Engineer: How does an antibody grip a small protein whose sequence mixes greasy residues with many charges that are costly to take out of water? The target is a YebG family protein from the Alteromonas/Salinimonas group.

Target: MAITVQYVVTHKEVEKLVTTDKKAADQYDKMLDTADNLAGFMAAMGVKMEEAHMEELSIMLAKNKEKVNKLLKGTSLDSVLEDSSAEVVKLKAGNEN

Starting antibody Fv: VH: EVKLLESGPGLVAPSESLSITCTISGFDLAFYAISWIRQPPGKGLEWLGVIGIRGYTFFNSLFKSRLSITRDNSKSQVFLEMDSLQTDDTAMYYCAKGEVLFKMDYWGQGTSVTVSS VL: EIVMTQSPKFMSTSIGDRVNITCKATQNVGLYVTWYQQKPGQSPQALIFLTRYRHTGVPARFTGSGSGTDFTLTINNVKSEDLADYFCLQTYSNEPTFGSGTKLEIK

The predicted pose of the binder on its target:
Amino acid sequence: MAITVQYVVTHKEVEKLVTTDKKAADQYDKMLDTADNLAGFMAAMGVKMEEAHMEELSIMLAKNKEKVNKLLKGTSLDSVLEDSSAEVVKLKAGNEN
Amino acid sequence: EVKLLESGPGLVAPSESLSITCTISGFDLAFYAISWIRQPPGKGLEWLGVIGIRGYTFFNSLFKSRLSITRDNSKSQVFLEMDSLQTDDTAMYYCAKGEVLFKMDYWGQGTSVTVSS
Amino acid sequence: EIVMTQSPKFMSTSIGDRVNITCKATQNVGLYVTWYQQKPGQSPQALIFLTRYRHTGVPARFTGSGSGTDFTLTINNVKSEDLADYFCLQTYSNEPTFGSGTKLEIK
Repeated sequence: MAITVQYVVTHKEVEKLVTTDKKAADQYDKMLDTADNLAGFMAAMGVKMEEAHMEELSIMLAKNKEKVNKLLKGTSLDSVLEDSSAEVVKLKAGNEN
Repeated sequence: EVKLLESGPGLVAPSESLSITCTISGFDLAFYAISWIRQPPGKGLEWLGVIGIRGYTFFNSLFKSRLSITRDNSKSQVFLEMDSLQTDDTAMYYCAKGEVLFKMDYWGQGTSVTVSS
Repeated sequence: EIVMTQSPKFMSTSIGDRVNITCKATQNVGLYVTWYQQKPGQSPQALIFLTRYRHTGVPARFTGSGSGTDFTLTINNVKSEDLADYFCLQTYSNEPTFGSGTKLEIK
């Protein structure tokens, strides 16, 4: 007998991810929440852009929040992009996304 | 290791439809955009379109009426559909991974599609 | 549509030479230019993004420069493994376009 556990992440009542990895599901859910907050903040600050681009920008920022934090603290763009390349090569939906 | 593998029919008759599957491994598809590009034999590269993280799509205006791109994150797959193929649609078809909609950082090996009677 | 015009179309060079490949856009694309290398029988590989940043694993002898409408890929100290087709790509617009390509051969 085999039991398969699936985690379903929904956003605005639309299914966005189905996975057997709970940590990946939790990370994806947190990323979507952060993206929603970032999009709302940018809109509140008067940024106007097409909805598709606003959503992709907010997701890019949320997905890369560690790199964004480094930039805000004064880390150079060159340094941040070098780190990003190394992590992309090792990508898995685990502890180090 | 990041890998993208295109799988298609190889040979298609004129006026028929093309379906190509891009199968992903080594990364979580849900976090990335996937672009489609083709290269006719001995010719340059031709961008076809992209599907983003939220499922938004952008298409090359020359192909827009004939193209559909969809994704299934749970299967780690992205699908290209193209209608009404003609002989000048003969090309190598690639999928490519990007952090955002218009980046193509890692490419698959490509799949050859020949349109011939 | 933004057209990217590459030159030269074909170039033959010697090992150790410096090579410049140019790409000209029909309108201002800011810094949104990427360069790709395609070796014979292979899929394209990213070299340079955002005009001047090298992708992972790209040797320092590859450099990129330019802005607006004029962009250059420079290969210093050309090596035999640099035999390839090279393409620029603009990603400023919602319809990215590739340059026509430059074939680099080694004498």

Analyst: It has to cover nonpolar surface while leaving polar groups a partner or access to water. All structures and effects on binding here come from computation, not experiment. Numbering is sequential along each chain.

Engineer: What does heavy Y106Q do in CDR-H3?

Analyst: The starting design has no reliable pose, so heavy Tyr106 has no assignable partners. The mutation is predicted to be neutral, and the pose stays uncertain. The start remains the incumbent, our best design so far.

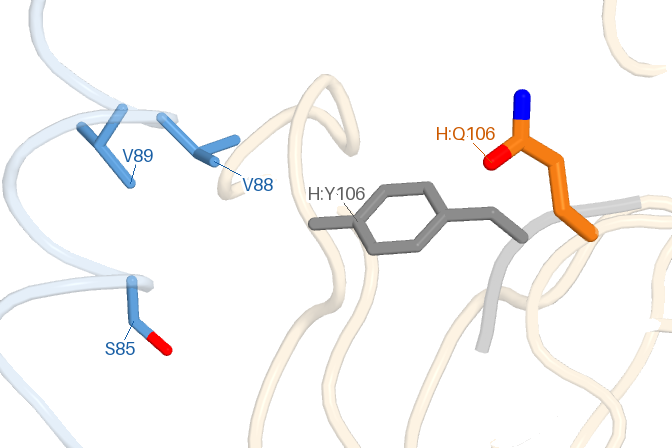
Heavy Y106Q is shown with the old side chain gray, the new one orange, and target Ser85, Val88 and Val89 blue. Only one of the repeated predictions is pictured each time, with dashes for its possible hydrogen bonds; a bond that most other predictions lack is treated as absent in the text.

Engineer: And light Y53F, in CDR-L2?

Analyst: Light Tyr53 cannot be placed against the target either. The variant ranks about the same, and removing the hydroxyl leaves the docking unresolved.

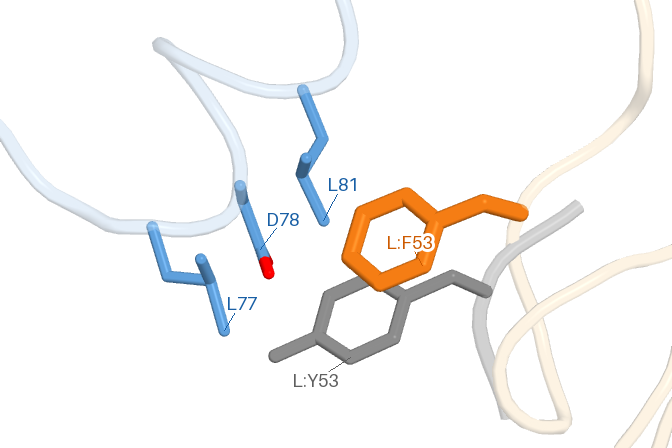
Light Y53F is shown with target Leu77, Asp78 and Leu81.

Engineer: What about heavy I53V in CDR-H2 together with light N94D in CDR-L3?

Analyst: Neither original residue has dependable contacts. Predicted binding is stronger, and this variant becomes the incumbent. In the pose that emerges, heavy Val53 rests on target Ile59 and makes a backbone hydrogen bond to target Glu56. Light Asp94 hydrogen-bonds to target His53, despite the nearby negative charge of target Glu50. Either mutation, or both, could be responsible.

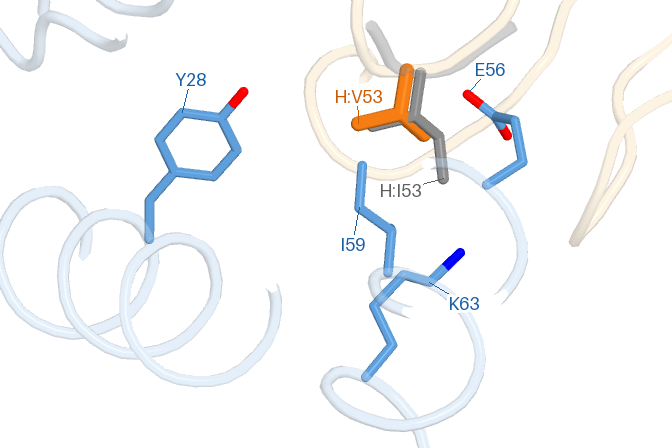
Heavy I53V is shown with target Tyr28, Glu56, Ile59 and Lys63.

Engineer: How does light R54H fare in CDR-L2?

Analyst: Light Arg54 has no consistent target partner. The ranking is essentially unchanged, and histidine finds no partner either.

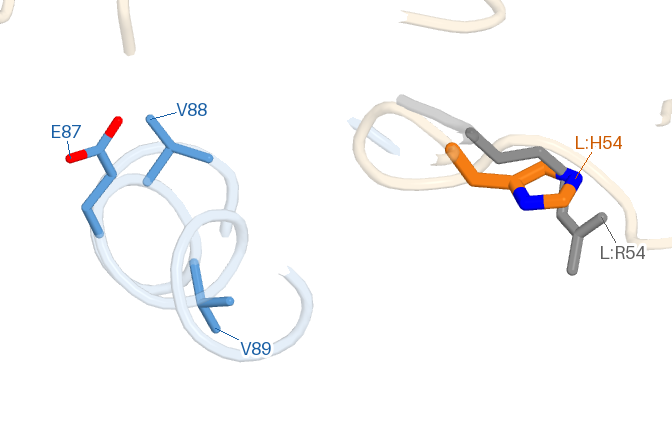
Light R54H is shown with target Glu87, Val88 and Val89.

Engineer: And heavy F58A, in CDR-H2?

Analyst: Heavy Phe58 only grazes target Ala52 and His53. The mutation is predicted to be deleterious. The pose becomes uncertain again, suggesting that the ring steadies the interface more than its slight contact implies.

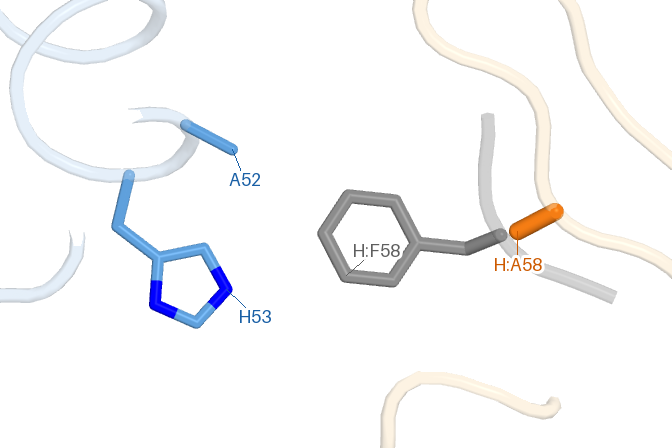
Heavy F58A is shown with target Ala52 and His53.

Engineer: What happens with light H55F in CDR-L2?

Analyst: Light His55 does not reliably reach the target. The computed effect is neutral. Phenylalanine also stays unengaged, and a hydrogen bond from heavy Glu99 to target Asn64 disappears without evident cost.

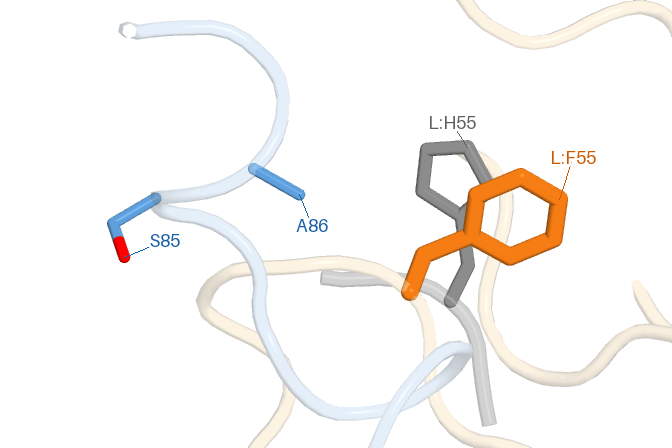
Light H55F is shown with target Ser85 and Ala86.

Engineer: What about heavy D28L in CDR-H1?

Analyst: Heavy Asp28 just brushes target Leu17. The variant ranks far better and becomes the incumbent. Leucine nestles against target Leu17 on a strand and Ala24 on a helix, a nonpolar patch that probably suits it better than a carboxylate. Heavy Arg54 also rearranges, gaining a backbone hydrogen bond to target Glu56 and leaving the positive charge of target Lys12, though it loses some packing.

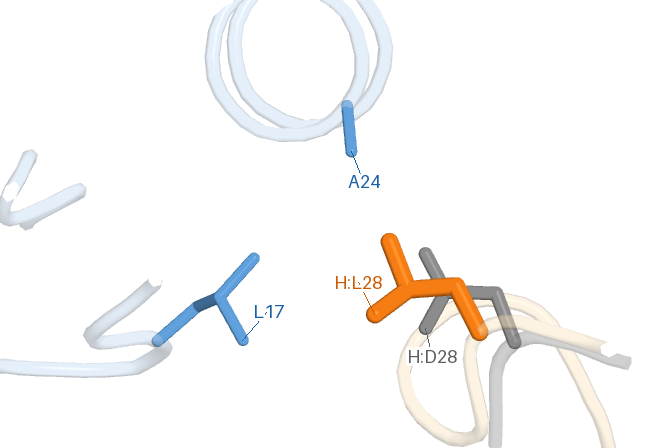
Heavy D28L is shown with target Leu17 and Ala24.

Engineer: And heavy L101F, in CDR-H3?

Analyst: Heavy Leu101 lies against target Glu56. Predicted binding is about the same, so leucine stays. Phenylalanine adds contact with target Ala52 and a backbone hydrogen bond to Glu56, but the pose shifts and heavy Val53, Arg54 and Glu99 lose backbone hydrogen bonds. Gains and losses may cancel.

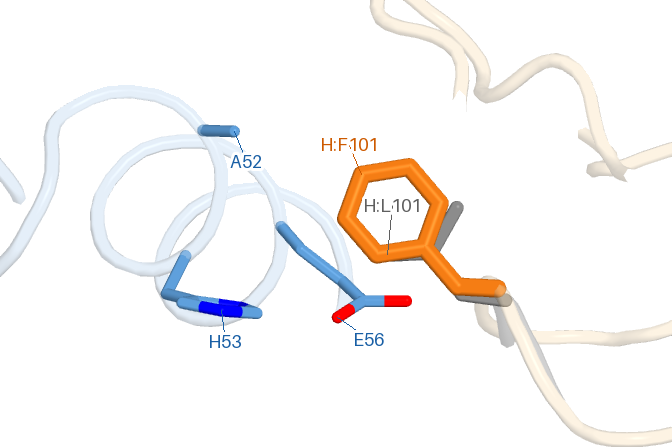
Heavy L101F is shown with target Ala52, His53 and Glu56.

Engineer: How does heavy F58G combined with light D94S fare?

Analyst: In the incumbent, heavy Phe58 leans on target His53, while light Asp94 hydrogen-bonds to it near target Glu50. The pair is far inferior by the score. Glycine loses contact, serine merely skims target Glu50, and the shifted pose costs heavy Val53 and Arg54 hydrogen bonds. Releasing target His53 is a plausible cause, though the mutations' shares cannot be separated.

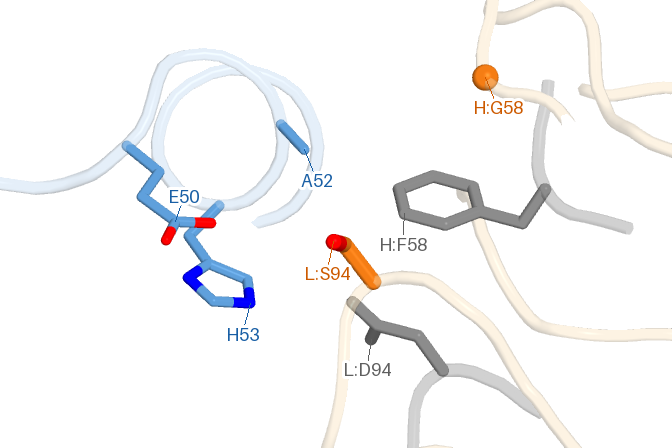
Heavy F58G and light D94S are shown with target Glu50, Ala52 and His53.

Engineer: What does heavy F31N do in CDR-H1?

Analyst: Heavy Phe31 sits among target Gln27, Tyr28, Met31 and Lys63, with a backbone hydrogen bond to that lysine. Predicted binding is far weaker. Asparagine keeps the bond and still touches target Tyr28 and Lys63, but loses Gln27 and Met31. A small amide probably cannot fill the space between these helices as the ring does.

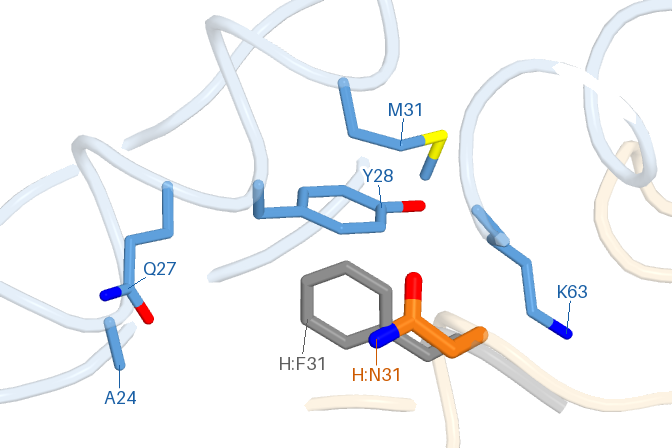
Heavy F31N is shown with target Gln27, Tyr28, Met31 and Lys63.

Engineer: And light R54E?

Analyst: Light Arg54 still lacks a stable partner. Reversing its charge is predicted to be neutral, so arginine stays. Glutamate is equally unengaged, and new heavy-chain contacts with target Val88 and Val89 bring no evident benefit.

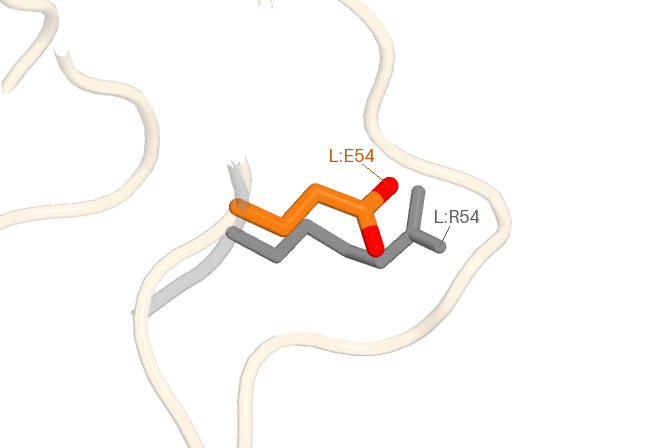
Light R54E is shown with no target residue close enough to draw.

Engineer: What about heavy R54S in CDR-H2?

Analyst: Heavy Arg54 forms salt bridges with target Asp36 and Glu55, a hydrogen bond to His11 and a backbone hydrogen bond to Glu56, and it touches Ile59. The mutation is computed to be favorable, giving a new incumbent. Serine fits against target Glu55 and Glu56, hydrogen-bonds to Glu56, and makes backbone hydrogen bonds to Lys16 and Glu56. Heavy Tyr56 also settles onto target Glu51. A compact fit may outweigh the salt bridges, which carry a cost in shed water and lost flexibility.

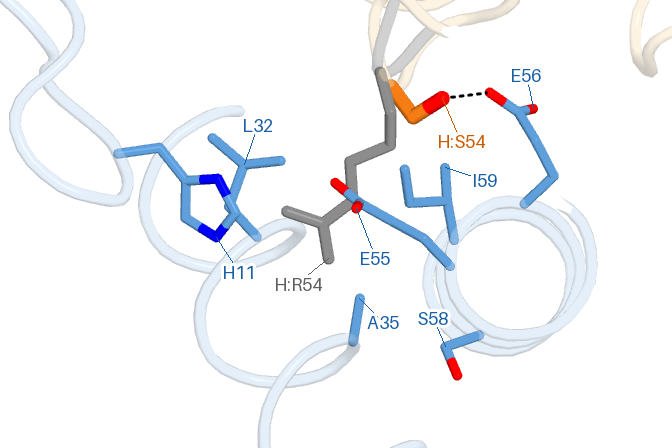
Heavy R54S is shown with target His11, Glu55, Glu56 and Ile59.

Engineer: How does light Y53W fare?

Analyst: Light Tyr53 now lies against target Asp78 and Leu81 and hydrogen-bonds to the aspartate. The variant ranks level with the incumbent, which stays. Tryptophan keeps the packing without the bond, suggesting that the bond is dispensable.

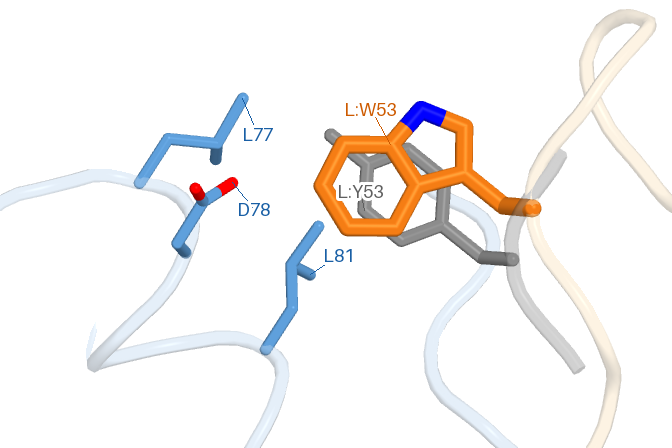
Light Y53W is shown with target Leu77, Asp78 and Leu81.

Engineer: And heavy F58N?

Analyst: Heavy Phe58 covers target Ala52 and His53. This variant ranks worse. Asparagine holds neither, heavy Tyr56 moves off target Glu51, and heavy Ser54 loses its bond to target Lys16. The ring may help position the loop.

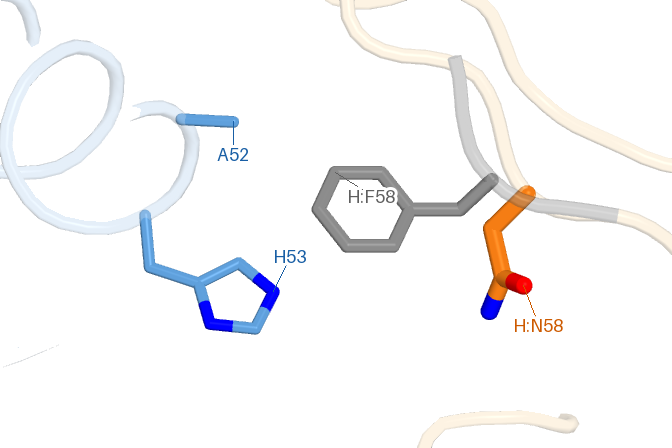
Heavy F58N is shown with target Ala52 and His53.

Engineer: What happens with heavy S54Y?

Analyst: Heavy Ser54 touches target Glu55 and Glu56 and bonds to Lys16 and Glu56. The change is computed to be unfavorable. Tyrosine keeps the backbone bonds, contacts target His11, Leu32, Glu55 and Ile59, and hydrogen-bonds to Asp36. These contacts do not readily explain the decline, though tyrosine, like arginine, lacks serine's additional bond to target Glu56.

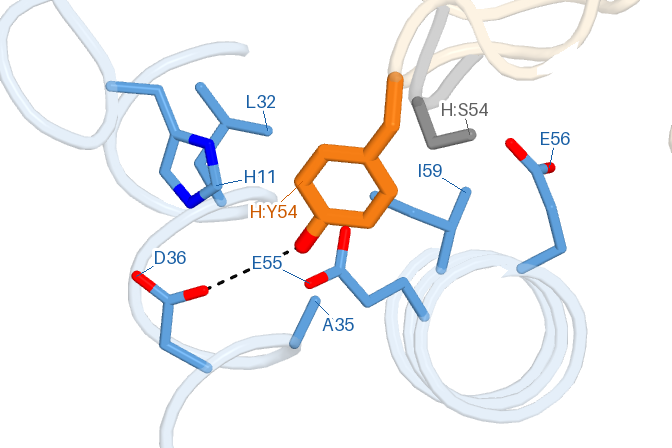
Heavy S54Y is shown with target His11, Leu32, Asp36, Glu55, Glu56 and Ile59.

Engineer: What about heavy F58L together with heavy V100F in CDR-H3?

Analyst: Heavy Phe58 rests on target Ala52 and His53, and heavy Val100 on target Met60. Predicted binding is weaker. Heavy Phe100 reaches target Glu56 as well as Met60, but heavy Leu58 disengages and the pose shifts. The contacts lost at target Lys16 and Glu51 echo heavy F58N, which points toward position 58 without isolating it.

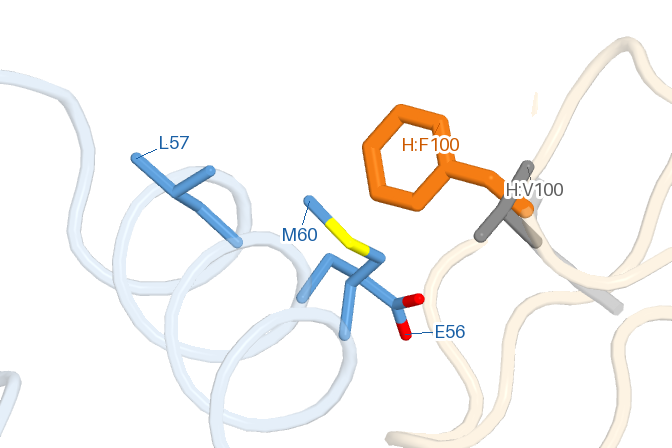
Heavy V100F is shown with target Glu56, Leu57 and Met60.

Engineer: Which design is best overall?

Analyst: The incumbent carrying heavy D28L, I53V and R54S plus light N94D. It ranks far better than the start and has a confidently predicted interface.

Final design: VH: EVKLLESGPGLVAPSESLSITCTISGFLLAFYAISWIRQPPGKGLEWLGVIGVSGYTFFNSLFKSRLSITRDNSKSQVFLEMDSLQTDDTAMYYCAKGEVLFKMDYWGQGTSVTVSS VL: EIVMTQSPKFMSTSIGDRVNITCKATQNVGLYVTWYQQKPGQSPQALIFLTRYRHTGVPARFTGSGSGTDFTLTINNVKSEDLADYFCLQTYSDEPTFGSGTKLEIK

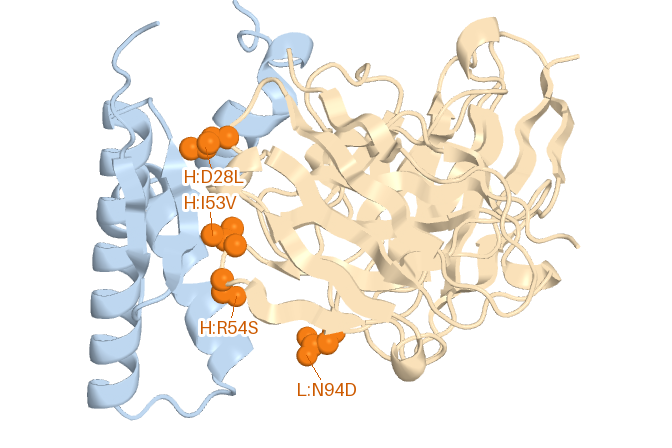
The final complex shows the target in pale blue and the binder in pale orange, with mutated side chains as orange spheres.

Engineer: So what does this target want from a binder?

Analyst: The predictions favor nonpolar anchors on the heavy chain: leucine at 28 against target Leu17, phenylalanine at 31 against target Gln27, Tyr28 and Met31, and phenylalanine at 58 against target Ala52 and His53. At heavy 54 they favor a small, hydrogen-bonding serine beside target Glu56. Heavy Val53 and light Asp94 are supported as a pair.

Heavy Glu99 and light Arg52 form modelled salt bridges with target Lys63 and Asp78, respectively, though no variant tests them. The mutations at light 53 to 55 make little difference. The predictions argue against aspartate at heavy 28, giving up the rings at heavy 31 or 58, and bulk at heavy 54, even when that bulk adds contacts.